Biochemist: The target is an XRE family transcriptional regulator from Bacillales: MPINGYPKFKSYLVEFGIRQEEVAEILGMSREKLNTILNGRRNADFSMSEIIVLADRFKWSPEDVDRIFFTQNVANMQR

The starting antibody Fv, numbered sequentially along each chain, is: VH: EVQLVQSGAEVKKPGASVKVSCKASGYTFINSVIHWVRQAPGQGLEWMGRIIVWDGDTNYAQKFQGRVTMTRDTSISTAYMELSRLRSDDTAVYYCARSPFEYWGQGTLVTVSS VL: QSVLTQPPSVSEAPRQRVTISCSGSSSNIGRNSVHWYQQLPGKAPKLLIYYDDRRAAGVSDRFSGSKSGTSASLAISGLQSEDEADYYCAAWEGDSVYKVFGGGTKLTVL

Backbone model:
Amino acid sequence: MPINGYPKFKSYLVEFGIRQEEVAEILGMSREKLNTILNGRRNADFSMSEIIVLADRFKWSPEDVDRIFFTQNVANMQR
Amino acid sequence: EVQLVQSGAEVKKPGASVKVSCKASGYTFINSVIHWVRQAPGQGLEWMGRIIVWDGDTNYAQKFQGRVTMTRDTSISTAYMELSRLRSDDTAVYYCARSPFEYWGQGTLVTVSS
Amino acid sequence: QSVLTQPPSVSEAPRQRVTISCSGSSSNIGRNSVHWYQQLPGKAPKLLIYYDDRRAAGVSDRFSGSKSGTSASLAISGLQSEDEADYYCAAWEGDSVYKVFGGGTKLTVL
């Protein structure tokens, strides 16, 4: 889980013209809950099931998933 | 190619329960969110709740809290909505829809009469 | 009773333009996107406009959506008899997963 949320995912959404509200709707959560997760507030995070839902919906490769959600603090995750 | 096919019409008496099924095909069911919406005859659409298929997490409209149960069986790609303690004003067409509401089932008429 | 207010009916002549209003509050339309659904008689609703002004796949450019403040509008130009349907607006409420629909508007092409 990245310390400052998911800035790479936010950049992905902007690049492809995907609204954060669309992501929230796909996951069945409120836009404000999604925003809390994306900005890393209140220790909020995506569950693995939520990441799998997004990967299927957007047809991400495993490389995309790794880049978007898991590469930010790889050294910290390996400790 | 995405299809949501619902169970057939039902006639129920007040006080009974009804369970409507919604079979999904053409996509990976477990990776989706299913909503239930109803429409009384001559009336508008009313959101009832949703289920996250992967883990079965539910959120219900307050009006239905305590009377509705949404479940799924991932082995047959089917979502269910059960409404208990039926009364005449529960007569409606019940729809399932996949988030974000691009695909809807055909509807299931539930008639509650004495 | 519906949280989003729509006129119960509107009518207009063929080839003309009609608008259908949807009035909400700061907690729904004021902070969340508006979606529009078309329901032909005896059919399931069909997504028409999503996220205020985007047309769903296969929807004619005669349909357009807009939003201002706590109100939204669906406009239909070049009215045709096949446009006769019920039209519903919808939006999420606050930061919840609770969705609200308008009461619906019956469009008649006379």
């Amino acid at each position: 889980m990245p310390i400052n949320g998911y800035p790479k995912f936010k950049s992905y959404l902007v690049e492809f013209g995907i609204r954060q509200e669309e992501v929230a709707e796909i996951l069945g959560m409120s836009r404000e809950k999604l925003n809390t997760i994306l900005n890393g507030r209140r220790n909020a995070d995506f569950s693995m099931s939520e990441i799998i839902v997004l990967a299927d919906r957007f047809k991400w490769s495993p490389e995309d998933v790794d880049r978007i959600f898991f590469t930010q603090n790889v050294a910290n995750m390996q400790r | 190619e995405v299809q949501l096919v619902q169970s057939g019409a039902e006639v129920k008496k007040p006080g009974a329960s009804v369970k409507v099924s919604c079979k999904a095909s053409g996509y990976t069911f477990i990776n989706s969110v299913i909503h239930w919406v109803r429409q009384a005859p001559g009336q508008g659409l009313e959101w009832m709740g949703r289920i996250i298929v992967w883990d079965g997490d539910t959120n219900y409209a307050q009006k239905f809290q305590g009377r509705v149960t949404m479940t799924r069986d991932t082995s047959i790609s089917t979502a269910y909505m059960e409404l208990s303690r039926l009364r005449s004003d529960d007569t409606a067409v019940y729809y399932c829809a996949r988030s974000p509401f691009e695909y809807w089932g055909q509807g299931t008429l539930v008639t509650v009469s004495s | 009773q519906s949280v989003l207010t729509q006129p119960p009916s509107v009518s207009e002549a063929p080839r003309q333009r009609v608008t259908i209003s949807c009035s909400g509050s700061s907690s729904n339309i004021g902070r969340n996107s508006v979606h529009w659904y078309q329901q032909l008689p005896g059919k399931a609703p069909k997504l028409l406009i999503y996220y205020d002004d985007r047309r769903a796949a296969g929807v004619s450019d005669r349909f357009s959506g807009s939003k201002s403040g706590t109100s939204a509008s669906l406009a239909i130009s070049g009215l045709q008899s096949e446009d006769e349907a019920d039209y519903y607006c919808a939006a999420w409420e606050g930061d919840s997963v609770y969705k609200v629909f308008g009461g619906g508007t019956k469009l008649t092409v006379l």

Structural biologist: All the structures and binding outcomes here come from prediction, not measurement.

Biochemist: The first round is heavy-chain Val33Gly/Phe101Tyr. Val33 grazes target Ile26 and Leu27, and Phe101 grazes target Glu25. Would this variant be predicted to lose grip?

Structural biologist: Yes, its grip would loosen greatly, and no reliable pose emerges. Such faint contacts explain little, though glycine may leave a cavity. The starting design remains the template.

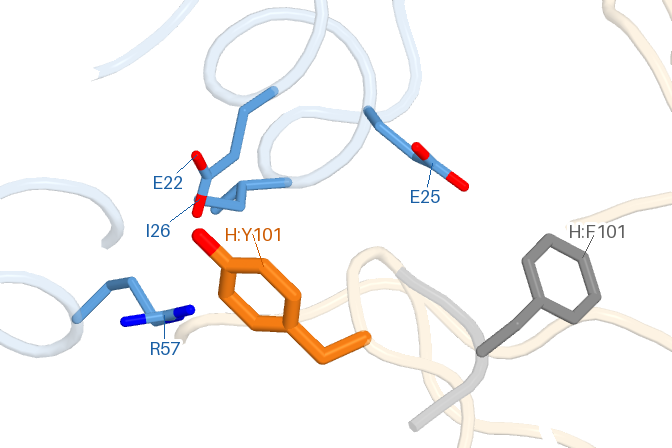
Heavy-chain Phe101Tyr near target Glu25 and Ile26, overlaid on the template pose, with the old side chain gray, the new orange and target residues blue. Dashes in these pictures mark polar contacts in a single prediction; the text counts only contacts that most of the models share.

Biochemist: Next is light-chain Ser33Asp/Tyr51Leu. Ser33 hydrogen-bonds to target Glu21, and Tyr51 rests against target Arg19, Glu21 and Glu22. Does the pair help or harm predicted binding?

Structural biologist: It harms it, leaving the placement uncertain. Aspartate may repel Glu21, and leucine lacks tyrosine's broad ring and hydroxyl.

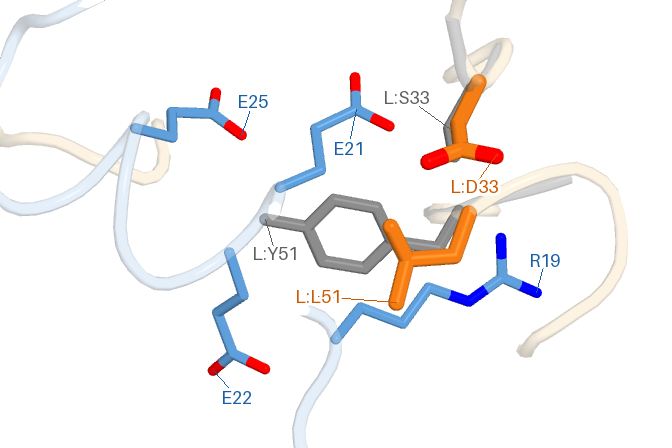
Light-chain Ser33Asp/Tyr51Leu overlaid near target Arg19, Glu21 and Glu22.

Biochemist: Heavy-chain Ser99 hydrogen-bonds to the target's Glu25 backbone and touches its Ile26. Light-chain Arg31 forms a salt bridge with target Glu32 and a backbone hydrogen bond to target Arg31. Does heavy-chain Ser99Glu with light-chain Arg31Gly hurt modelled binding?

Structural biologist: Yes, badly, and no dependable pose remains. Glutamate probably brings too much bulk and negative charge near Glu25, though the glycine could contribute.

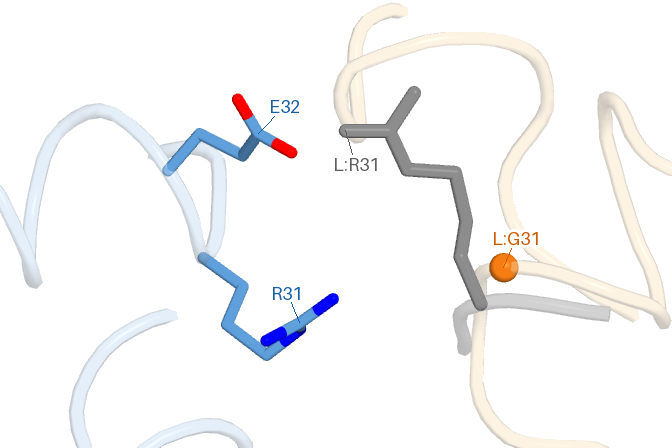
Light-chain Arg31Gly overlaid near target Arg31 and Glu32.

Biochemist: Take light-chain Ser33Asn/Trp92Arg. Ser33 bonds to target Glu21, and Trp92 lies against target Glu25. Would the predicted grip weaken?

Structural biologist: Yes, sharply, with no convincing pose. Arginine might seem suited to a glutamate, but it may replace tryptophan's nonpolar surface poorly, or asparagine may crowd Glu21.

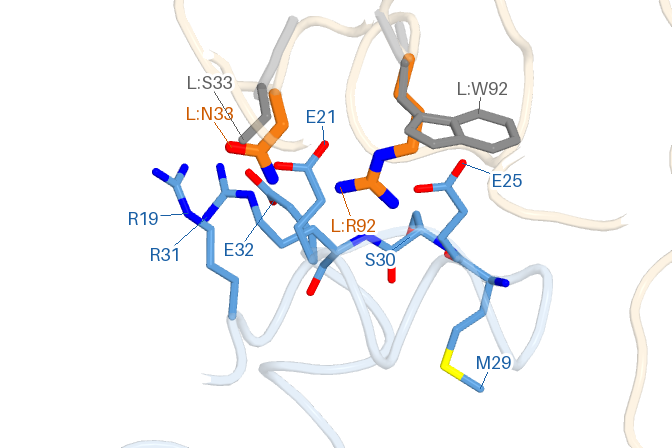
Light-chain Ser33Asn/Trp92Arg overlaid near target Glu21 and Glu25.

Biochemist: Light-chain Arg31Tyr/Asp95Phe changes both the arginine paired with target Glu32 and an aspartate pressed against that same negative charge. Is it expected to help or harm?

Structural biologist: To harm, heavily, and the complex is unresolved. A likely repulsion goes, but so does the salt bridge, and aromatic rings may fit this polar patch poorly.

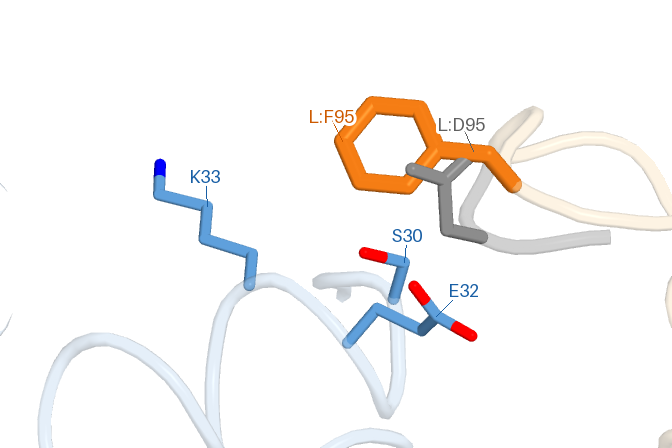
Light-chain Asp95Phe overlaid near target Ser30, Glu32 and Lys33.

Biochemist: Heavy-chain Asn31 touches target Ile52 and Asp56, while heavy-chain Trp54 sits on target Ser49 and Ile52. Does Asn31Asp/Trp54Tyr hurt in the prediction?

Structural biologist: Yes, severely, and the antibody has no clear placement. Aspartate may repel Asp56, and the smaller ring may cover less of that helix.

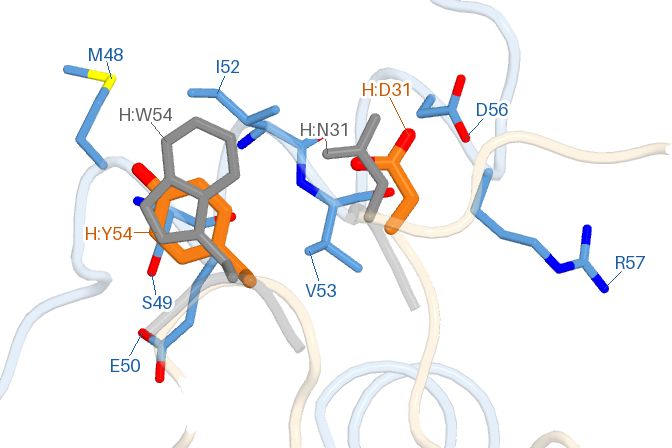
Heavy-chain Asn31Asp/Trp54Tyr overlaid near target Ser49, Ile52 and Asp56.

Biochemist: Now heavy-chain Ser99Leu/Pro100His. Ser99 bonds to the target's Glu25 backbone, and Pro100 nestles against that residue. Would the modelled hold slip?

Structural biologist: Yes, a long way, leaving no trustworthy pose. Leucine has no hydroxyl, and losing proline may relax the loop. Both are bulkier, so space may be tight here.

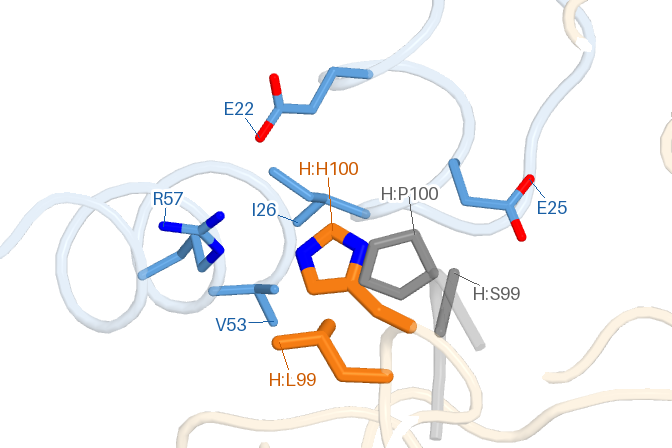
Heavy-chain Ser99Leu/Pro100His beside target Glu25 and Ile26.

Biochemist: Consider light-chain Arg31Ser/Tyr98Gly. Arg31 engages target Arg31 and Glu32, while Tyr98 has no consistent target contact. Does predicted binding gain or suffer?

Structural biologist: It gains greatly, and this becomes the template. Ser31 only brushes target Arg31, and Gly98 makes no lasting contact. Elsewhere, light-chain Asp53 gains a salt bridge to target Arg19, and light-chain Asp95 leaves target Glu32 to hydrogen-bond with the target's Ser30 backbone. The loops may settle more comfortably, but neither replacement can take sole credit.

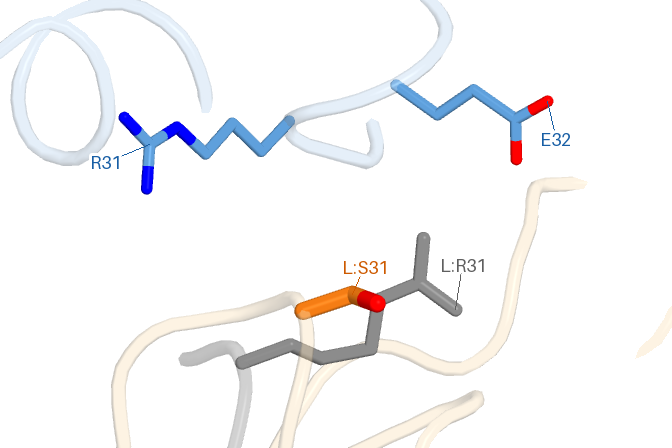
Light-chain Arg31Ser beside target Arg31 and Glu32.

Biochemist: In this template, light-chain Tyr51 bonds through its backbone to target Arg19 and lies against target Glu21, Glu22 and Glu25. Light-chain Trp92 hydrogen-bonds to Glu25 and covers target Gly28, Met29 and Ser30. Does Tyr51Asp/Trp92Tyr hurt computed binding?

Structural biologist: Yes, considerably, with no credible pose. Aspartate among those glutamates probably causes repulsion, which obscures whether tyrosine suits position 92.

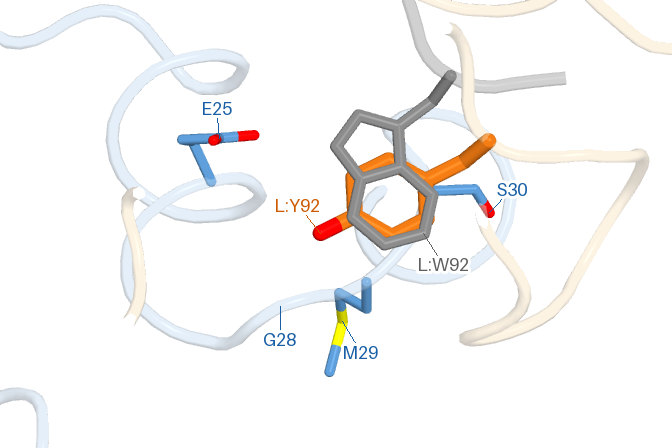
Light-chain Trp92Tyr beside target Glu25, Gly28, Met29 and Ser30.

Biochemist: What about heavy-chain Arg50His/Phe101Lys? Arg50 is near the similarly charged target Lys33, and Phe101 leans on target Glu25. Would the expected grip loosen?

Structural biologist: Yes, drastically, and the pose is undetermined. The charges look better on paper, but lysine may not replace the ring's packing, or arginine may support neighboring loops.

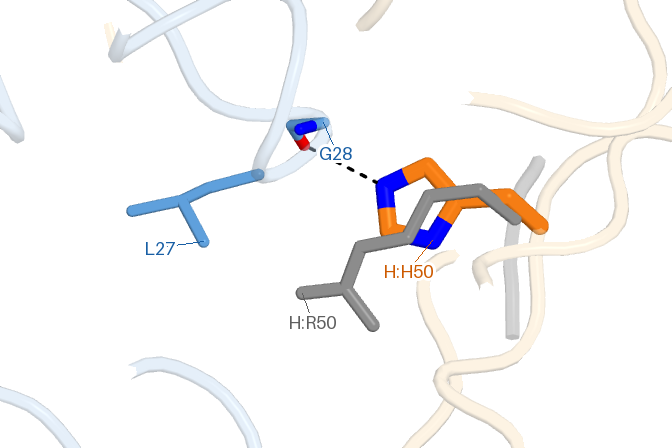
Heavy-chain Arg50His beside target Leu27 and Gly28.

Biochemist: Another round pairs heavy-chain Arg50Tyr, again near target Lys33, with light-chain Asp53Gly, where the aspartate pairs with target Arg19. Help or harm, by prediction?

Structural biologist: Substantial harm, without a settled pose. Glycine cannot keep the salt bridge, and any relief of repulsion at Lys33 apparently fails to compensate.

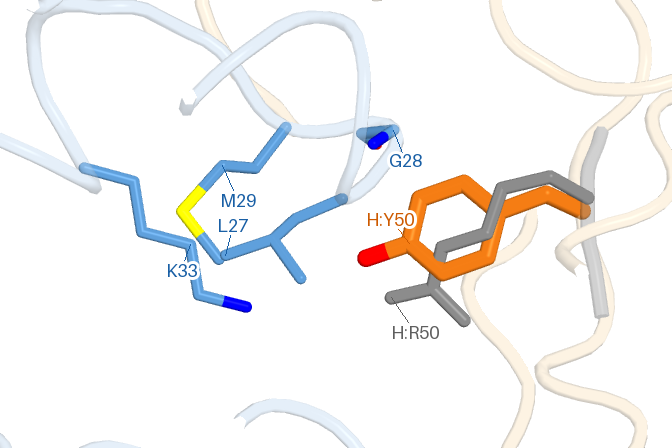
Heavy-chain Arg50Tyr beside target Gly28, Met29 and Lys33.

Biochemist: Next, light-chain Trp92Ile/Lys99Arg. Trp92 bonds to target Glu25 and covers target Gly28 through Ser30, while Lys99 forms a salt bridge with Glu25. Does this hurt predicted binding?

Structural biologist: No, it helps, and the variant becomes the template. The pose shifts, with Ile92 against target Glu21 and Glu25 and Arg99 keeping the salt bridge. Heavy-chain Asn31 moves from target Ile52 to Val53, and heavy-chain Val33 from target Val53 to Gly28. Heavy-chain Arg50 leaves target Lys33 and hydrogen-bonds to the Gly28 backbone. A compact nonpolar side chain may permit this reseating, though Arg99 could matter as much.

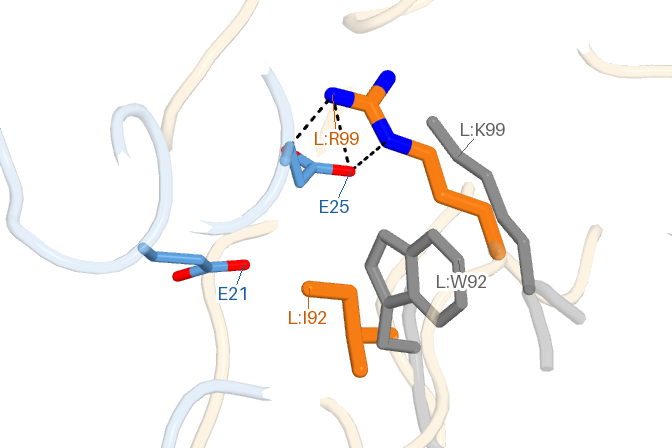
Light-chain Trp92Ile/Lys99Arg beside target Glu21 and Glu25, with the two binders superimposed.

Biochemist: Light-chain Asp52 now forms a salt bridge with target Arg19, and light-chain Val97 touches target Gly28 and Met29. Would Asp52Gln/Val97Gln lose grip in the model?

Structural biologist: Yes, much of it, and no firm pose appears. Glutamine lacks the charge for Arg19 and is probably too long or polar beside Met29.

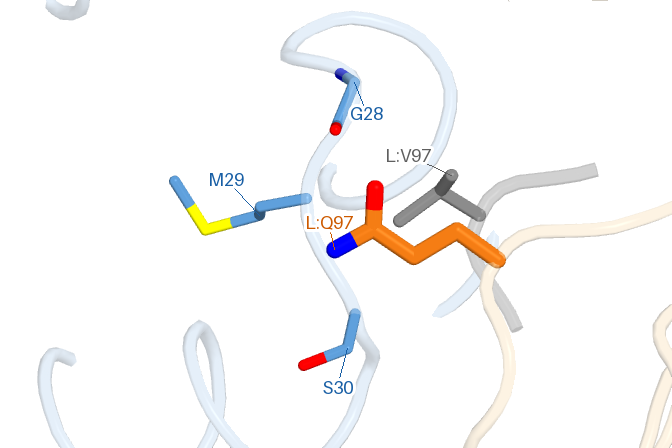
Light-chain Val97Gln overlaid near target Gly28, Met29 and Ser30.

Biochemist: Take heavy-chain Thr28Arg with light-chain Tyr51Trp. Thr28 skims target Asp56. Tyr51 contacts target Arg19, Glu21 and Glu22 and hydrogen-bonds to target Glu25. Is the predicted effect helpful or harmful?

Structural biologist: Very harmful, even though Arg28 gains a salt bridge to Asp56. Trp51 keeps the Arg19 and Glu22 contacts but loses Glu21 and the Glu25 bond. Heavy-chain Asn31 also leaves Asp56, and light-chain Arg54 loses its salt bridge to Glu22 while moving away from Arg19. Those losses probably outweigh the new charge pair.

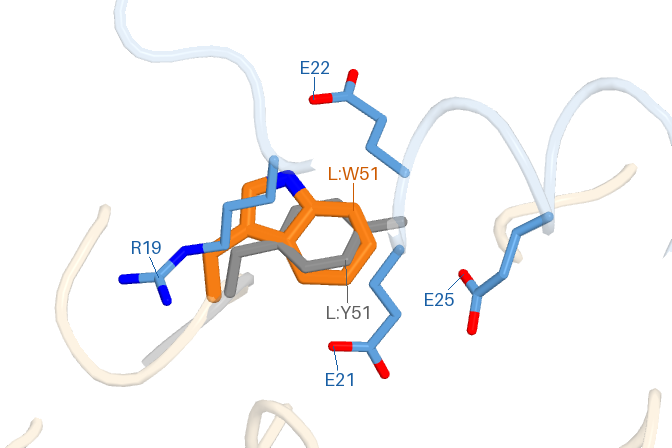
Light-chain Tyr51Trp beside target Arg19, Glu21, Glu22 and Glu25.

Biochemist: Heavy-chain Val33 rests on target Leu27 and Gly28, and light-chain Val97 on target Gly28 and Met29. Does heavy-chain Val33Ser with light-chain Val97His hurt the expected binding?

Structural biologist: Yes, greatly, and the placement becomes unreliable. Both replacements put polar groups against a largely nonpolar stretch, which likely spoils the packing.

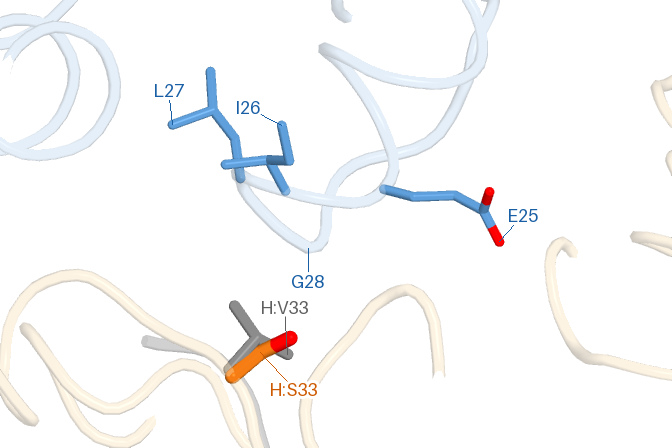
Heavy-chain Val33Ser overlaid near target Ile26, Leu27 and Gly28.

Biochemist: Which design comes out best overall?

Structural biologist: The one carrying light-chain Arg31Ser/Trp92Ile/Tyr98Gly/Lys99Arg, with the heavy chain unchanged. Its interface is confidently modelled, and its predicted binding is far better than at the start: VH: EVQLVQSGAEVKKPGASVKVSCKASGYTFINSVIHWVRQAPGQGLEWMGRIIVWDGDTNYAQKFQGRVTMTRDTSISTAYMELSRLRSDDTAVYYCARSPFEYWGQGTLVTVSS VL: QSVLTQPPSVSEAPRQRVTISCSGSSSNIGSNSVHWYQQLPGKAPKLLIYYDDRRAAGVSDRFSGSKSGTSASLAISGLQSEDEADYYCAAIEGDSVGRVFGGGTKLTVL

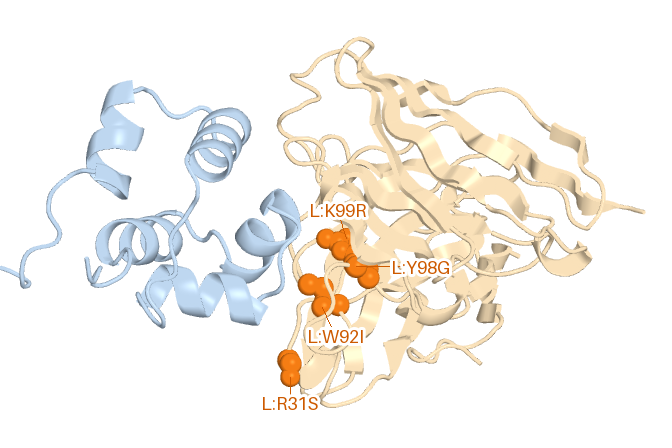
The whole final complex, with the target pale blue, the binder pale orange and side chains differing from the start as orange spheres.

Biochemist: What does this target want from a binder?

Structural biologist: The predictions favor surrounding target Glu25 with a positive charge at light-chain 99, tyrosine at light-chain 51, compact nonpolar isoleucine at light-chain 92, and heavy-chain Ser99 and Pro100. Target Arg19 pairs with an acid at light-chain 52, Glu21 with a small hydrogen-bond donor at light-chain 33, and Glu22 with light-chain Arg54. Light-chain Ser31 reaches target Arg31 through its backbone, alongside a glycine at light-chain 98.

Target Leu27 through Met29 appear to suit valines at heavy-chain 33 and light-chain 97, with heavy-chain Arg50 bonding to the backbone. Along the helix from target Ser49 to Arg57, heavy-chain Trp54 supplies broad packing, heavy-chain Asn31 bonds to Asp56, and heavy-chain Glu102 pairs with Arg57.

The predictions disfavor new acids facing the target's acidic residues, bulk at heavy-chain 99, polar substitutes for those valines, and adding a salt bridge at the cost of existing contacts. Since every round combines replacements, each single-position preference remains an inference.